User: How does a small helical protein grip a surface where oily and aromatic side chains lie among charges and exposed loop backbone? The target is a glutathione S-transferase from Maricaulis, possibly just one domain, and the binder has 93 residues.

Target: MQSGRMDTVLNETCPWSGKPVAADSLTDYRGHTVGFCNPGCRDKFRVALQFFDGLMETPTGAGTEKVNKT

Starting binder: SWSKEEKAFFLDIIKDLQKRIKELKIKVEKKLKKKGGKSKKLLRVKTAINIASNTLTKIKTGIKNGTAFKRRTGETLLRIIMAYMLWQKAINN

Predicted complex (target, then binder):
């Protein structure tokens, strides 16, 4: 967790707040290190990933759309 | 169908992205003006930003009306989030 990953962070500003990225608020996404202004915004992105990735994985049988995780 | 919580979560993300995209569009237009409108890279980014802005408006309406497809909406939002991050890098160097 205590790496020089700020050197490789893709973005300069948080997509949620527009504030500068902080070193304690990074995460990996599709081979990139992406950053946020605080841990709360980073966690918001992780929650969004869970929703969107869950939707993009195999739908459950019957052809009915479901939201599996909140 | 969309739960109330799902609508709120997606709409909140879209609201933030609309603000960020609008800000980035202004930056790109200012940089283009300084270069006399002749940067091919900035022109491509401007076009992509306009498409993303229009897409966010369409998705917002579709979520509110219950006509949006959740899986496609999620895929599109992730692509726009990633594009926003990449565009910041592209316009700086």
């Amino acid at each position: 967790m205590q790496s020089g990953r700020m050197d490789t962070v893709l973005n300069e500003t948080c997509p949620w707040s527009g504030k500068p990225v902080a070193a304690d608020s990074l995460t990996d996404y599709r081979g990139h290190t992406v950053g946020f202004c605080n841990p709360g915004c980073r966690d918001k992105f992780r929650v969004a990933l869970q929703f969107f990735d869950g939707l993009m994985e195999t739908p459950t049988g019957a052809g009915t759309e479901k939201v599996n995780k909140t | 169908s969309w739960s109330k919580e799902e609508k709120a979560f997606f709409l909140d993300i879209i609201k933030d992205l609309q603000k960020r995209i609008k800000e980035l569009k202004i930056k790109v237009e200012k940089k283009l003006k300084k270069k006399g409108g002749k940067s091919k890279k900035l022109l491509r980014v401007k076009t992509a930003i306009n498409i993303a802005s229009n897409t966010l408006t369409k998705i917002k309406t579709g979520i509110k009306n219950g006509t949006a497809f959740k899986r496609r909406t999620g895929e599109t939002l992730l692509r726009i989030i990633m594009a926003y991050m990449l565009w910041q890098k592209a316009i700086n160097n």

Model: It has to cover the oily parts without stranding polar groups away from water. Here the binder's first and third helices face a helical stretch of the target, K44 to M56, and a loop, L10 to G18. All the structures and outcomes we discuss are predictions, not measurements.

User: Binder L78, in the third helix, rests on target L49, F52 and M56. Is L78R a gain or a loss for binding?

Model: Seemingly a loss. The prediction finds no reliable placement for this mutant, so new contacts are unknown. A charge probably sits poorly among those oily neighbours.

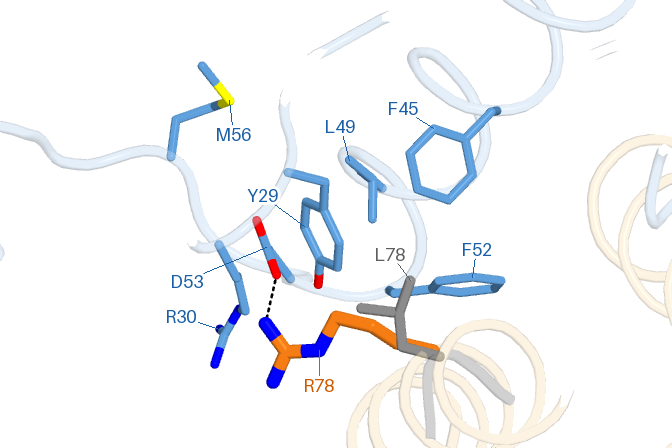
L78R near target L49, F52, D53 and M56, with the old side chain gray, the new one orange and target residues blue. Throughout, dashed lines are the polar contacts of just the one model drawn; the discussion ignores those that don't recur across predictions.

User: Binder G74, a turn earlier, only grazes target F52 and M56. Is the G74A mutant worse than the parent?

Model: No, it is predicted to bind about the same. The added methyl meets target F52, apparently too small a contact to matter.

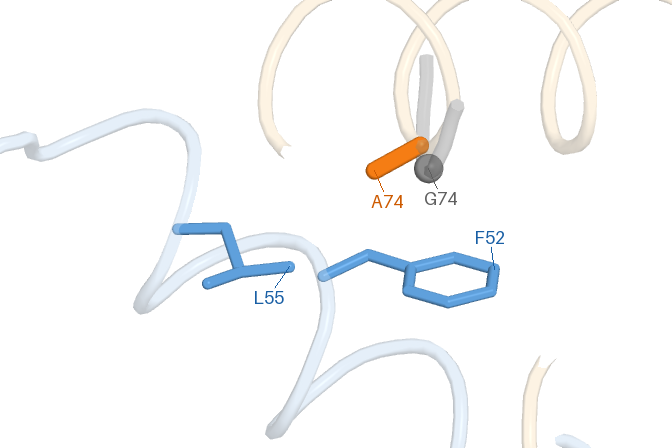
G74A with target F52 and L55.

User: Binder F69 lies in a loop, without lasting target contact. Does binding go down after F69M?

Model: No, predicted binding stays level. Methionine also stays off the target, which probably explains it.

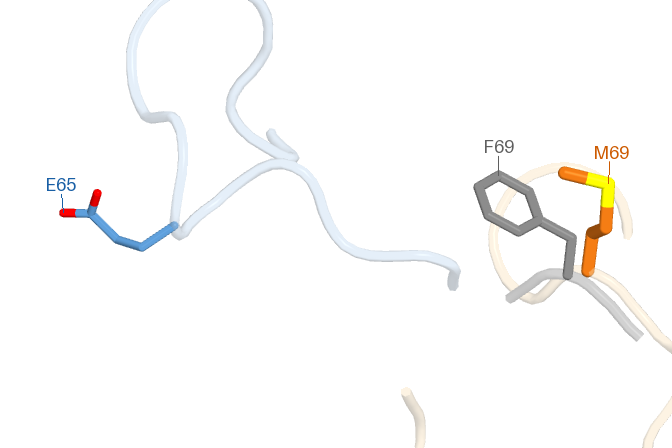
F69M with target E65.

User: Binder L77, in the third helix, leans on target F52. Is L77Q a gain or a loss?

Model: Seemingly a large loss, with no trustworthy bound arrangement predicted. Glutamine is similar in size, but its amide needs hydrogen bonds that a phenyl ring cannot readily supply.

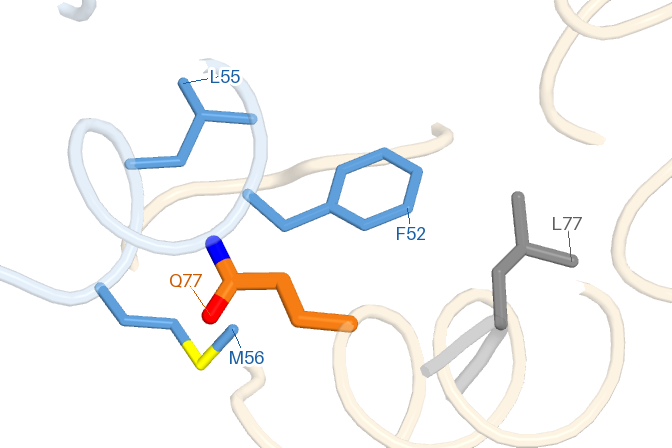
L77Q, overlaid on the parent's pose, with target F52, L55 and M56.

User: Binder E75, in the same helix, touches target M56. Does E75R make a worse binder?

Model: No, it is predicted to bind better, and this mutant becomes the parent. Arginine still touches target M56, so the contacts don't explain the gain. Reversing the charge may suit the nearby target D53, although no salt bridge appears.

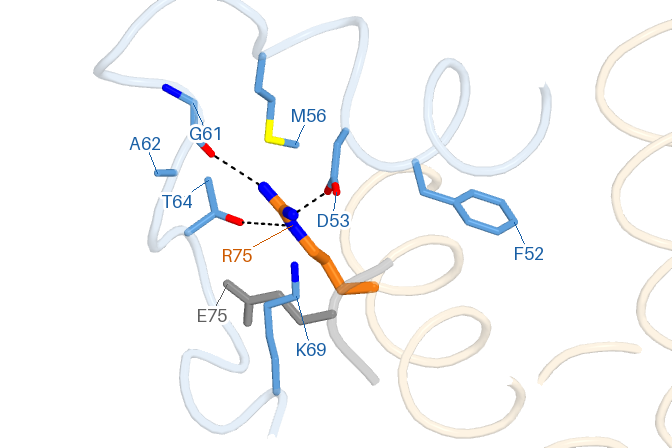
E75R with target F52, D53 and M56.

User: In this parent, binder L78 contacts target L49 and F52. Does binding go down with L78R now?

Model: Yes, predicted binding drops sharply. The arginine reaches target Y29 and F52 and forms a salt bridge with D53, but lies near the target's positive R30. The binder shifts, its I81 gaining target F52 and its M82 losing target V34. Repulsion and displacement may outweigh the salt bridge.

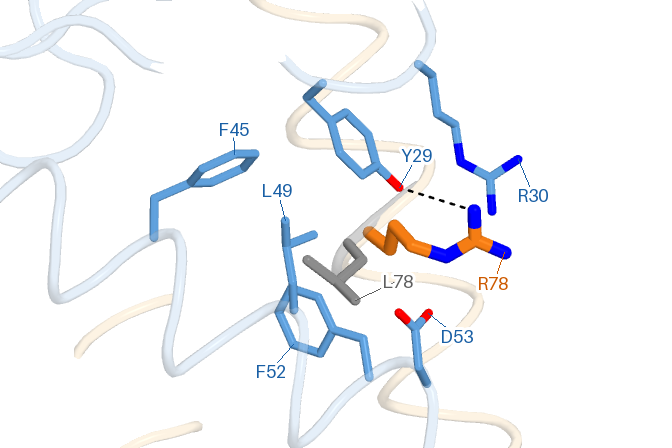
L78R with target Y29, R30, F52 and D53.

User: Binder E5, early in the first helix, has no persistent partner on the target. Gain or loss for E5Y?

Model: Seemingly neither; a predicted wash. Tyrosine reaches target F51, but a contact at the rim may bury too little to help.

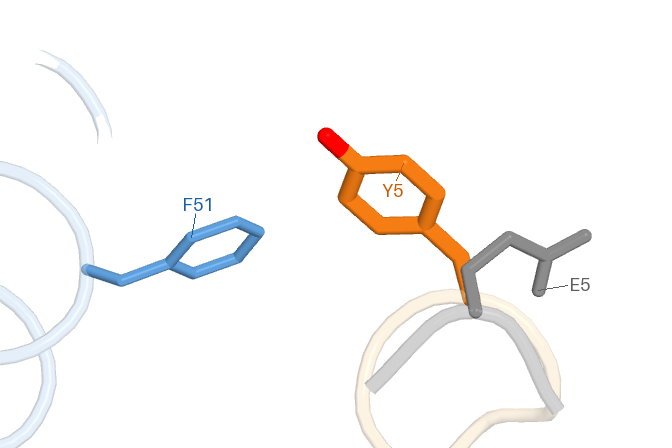
E5Y with target F51.

User: Binder Y84, in the third helix, hydrogen-bonds to target T13 and lies against P15. Is Y84G worse than the parent?

Model: Yes, it is predicted to bind far worse. Glycine loses both contacts. Binder I81 picks up target P15, but binder Q88 loses target N11 and its hydrogen bonds to the backbone of E12 and T13. The tyrosine probably steadies this polar network, and glycine may also loosen the helix.

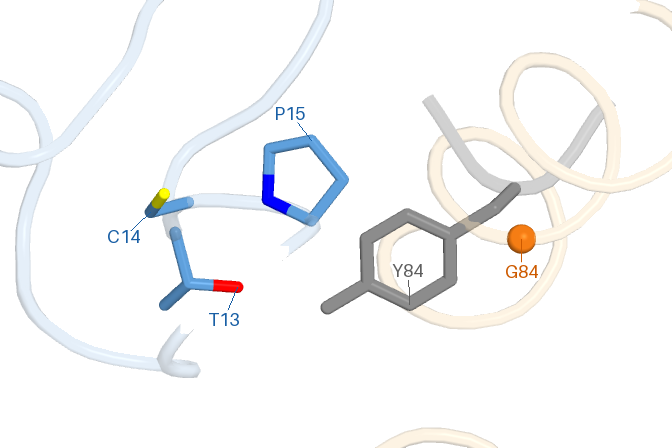
Y84G with target T13, C14 and P15.

User: Binder D16, in the first helix, touches target W16 and pairs with K44. Binder G74 skims target F52, and binder M85, in the third helix, nestles among target L10, N11, P15, V34 and F36. Does binding go down with D16S/G74A/M85F?

Model: No, predicted binding goes up, and all three carry forward. The serine keeps target W16 without the salt bridge, the alanine meets F52, and the phenylalanine adds F45 to methionine's partners. Binder F9 also gains target F52, while binder Y84 gains C14 and a hydrogen bond to T13's backbone; binder M82 loses target V34. A better-filled pocket is plausible, and G74A alone was neutral, but no single mutation can be credited.

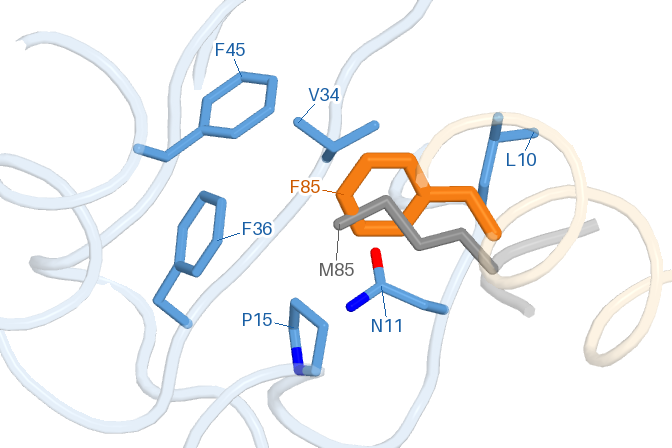
M85F with target L10, N11, P15, V34, F36 and F45.

User: Binder F85 now occupies that pocket, from target L10 across to F45. Is F85K a gain or a loss?

Model: Seemingly a large loss, and the predicted complex is too uncertain to read. The pocket accepts methionine and phenylalanine, so the likely obstacle is burying lysine's charge.

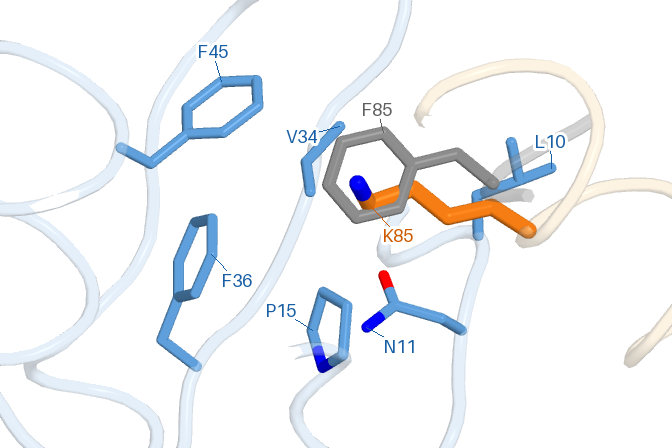
F85K with target L10, N11, P15, V34, F36 and F45.

User: Binder L78 currently touches target F52. Is L78I worse than the parent?

Model: No, predicted binding is about the same. Isoleucine keeps that contact, and binder K89 picks up target L10. Either oily shape seems to serve.

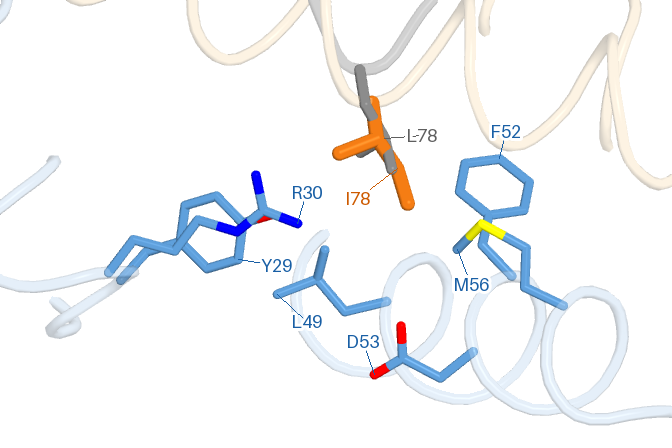
L78I with target L49, F52 and M56.

User: Binder F10, in the first helix, presses against target F51, F52 and L55. Does binding go down after F10S?

Model: No, predicted binding rises greatly, making this the parent. Serine only brushes target F51 and F52, and binder F9 loses F52. However, binder W2 and A74 now reach target L55, and binder K89 reaches target L10. Perhaps the bulky ring kept neighbouring residues from settling against the target.

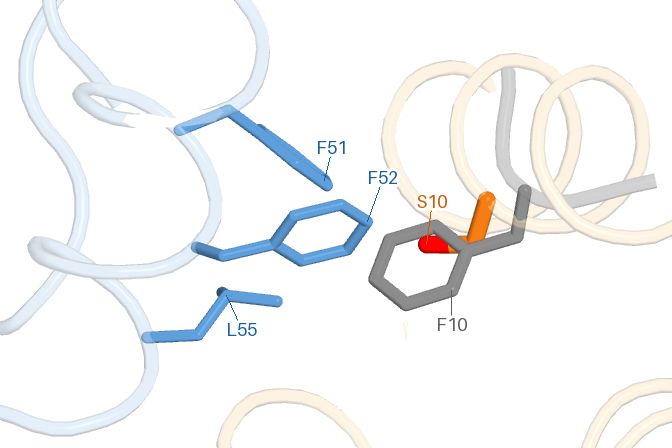
F10S with target F51, F52 and L55.

User: Binder K35 in the first helix and T73 in the third stay off the target, while binder L78 contacts target F52 and M56. Is K35L/T73S/L78R a gain or a loss?

Model: Seemingly neither, so the parent stays. The leucine and serine remain unengaged. The arginine lies along target L49 and F52 and pairs with D53, while binder I81 gains target F52. Unlike before, it shows no close approach to target R30. Its cost evidently depends on context, though either the changed parent or the accompanying mutations could be responsible.

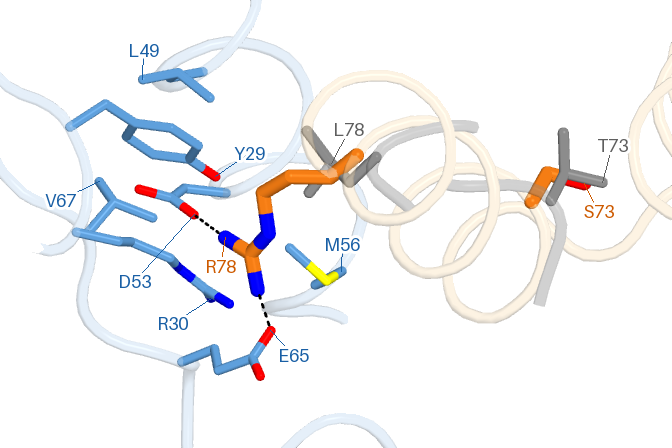
L78R and T73S with target Y29, R30, L49, D53 and M56.

User: Binder V28, in the first helix, makes no regular target contact. Is V28L a worse binder?

Model: No, it is expected to bind about the same. Leucine is likewise out of the target's reach.

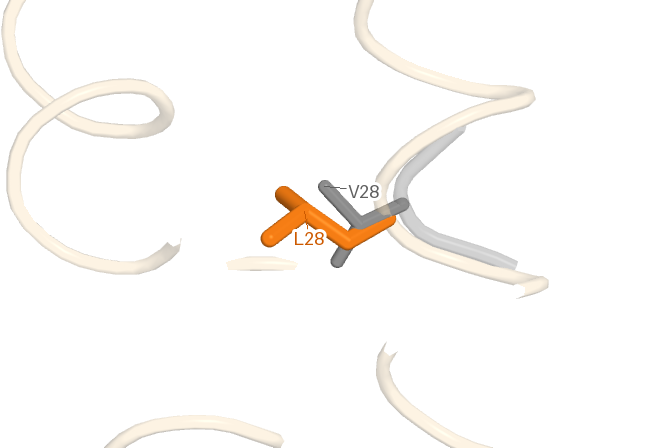
V28L, with no target residue near enough to draw.

User: Binder F9, in the first helix, covers target V47, A48 and F51. In the third, binder K70 touches target L55, and binder Y84 hydrogen-bonds to target T13 while contacting C14 and P15. Does binding go down with F9L/K70N/Y84L?

Model: Yes, predicted binding falls steeply. Binder L9 loses target A48, N70 lets go, and L84 retains only target P15. Binder R20 and R71 lose their hydrogen bonds to the target backbone, and binder Q88 loses target N11. New contacts from binder I13, S16 and R20, to target A48, K44 and W16 respectively, don't compensate. Losing tyrosine's hydrogen bonds is a likely contributor, given Y84G, but the effects cannot be separated.

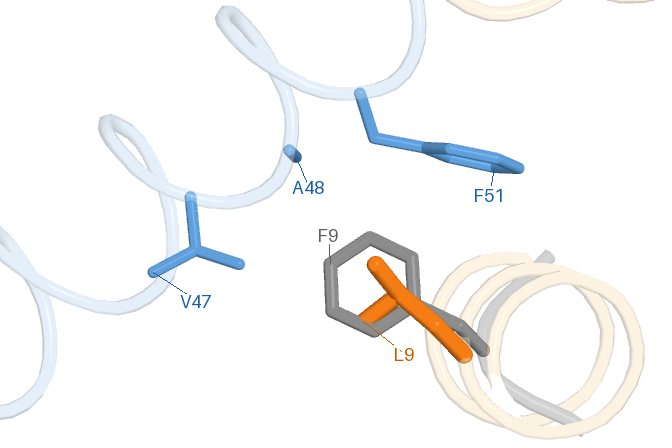
F9L with target V47, A48 and F51.

User: Binder E5 still has no firm target contact. Is E5Y a gain or a loss in this parent?

Model: Seemingly a wash again. The modelled ring meets target F51 as before, suggesting that this edge offers little.

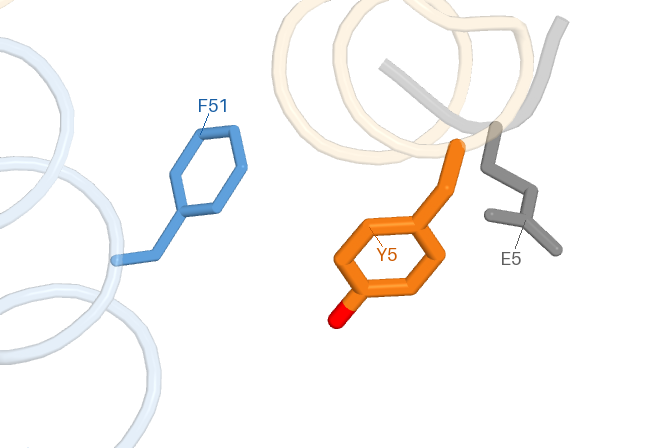
E5Y with target F51.

User: Binder T47, in the second helix, sits away from the target. Is T47K worse than the parent?

Model: No, predicted binding is much the same. Lysine finds no target partner either, so the interface probably doesn't feel it.

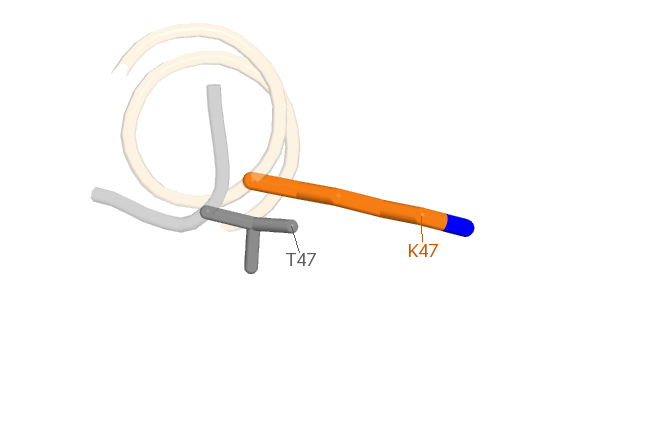
T47K, with no target residue within drawing range.

User: Binder R71, in the third helix, touches target M56 and hydrogen-bonds to its backbone. Does binding go down after R71K?

Model: No, predicted binding holds level. Lysine keeps the contact without the hydrogen bond, so that bond seems dispensable.

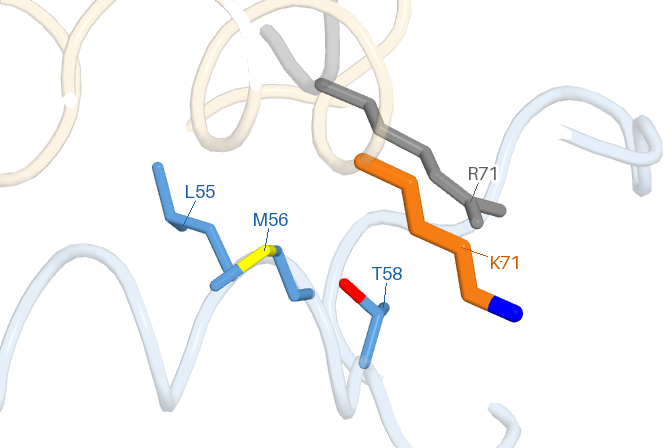
R71K with target L55, M56 and T58.

User: Which design comes out best overall?

Model: The one carrying F10S/D16S/G74A/E75R/M85F. It is predicted to bind far better than the starting binder, with a confidently modelled interface.

Best design: SWSKEEKAFSLDIIKSLQKRIKELKIKVEKKLKKKGGKSKKLLRVKTAINIASNTLTKIKTGIKNGTAFKRRTARTLLRIIMAYFLWQKAINN

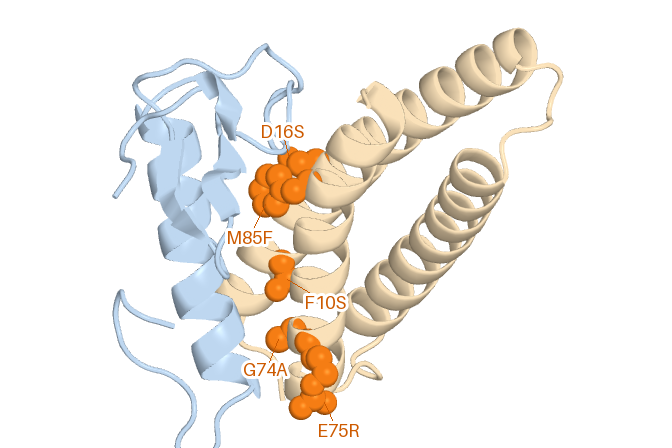
The whole final complex, with the target pale blue, the binder pale orange and side chains that differ from the start as orange spheres.

User: What does this target want from a binder?

Model: The predictions favor a mostly nonpolar third-helix face with a polar anchor at its end. That means leucine at binder position 77 against target F52, leucine or isoleucine at 78, and a large hydrophobic residue at 85, such as phenylalanine, in the pocket lined by target L10, P15, V34, F36 and F45. The anchor is binder Y84, which joins binder Q88 in hydrogen-bonding to the target loop around T13.

In the first helix they favor serine over bulky phenylalanine at binder position 10, and elsewhere arginine over glutamate at 75, although R75 shows no persistent contact in the final complex. Binder F9, I13, R20 and I81 also line the interface, but their individual worth is untested.

The predictions argue against glutamine at binder position 77, lysine at 85 and giving up Y84. Arginine at 78 is at best tolerated, even with a salt bridge. Extra rim contacts and changes far from the target bring little predicted benefit.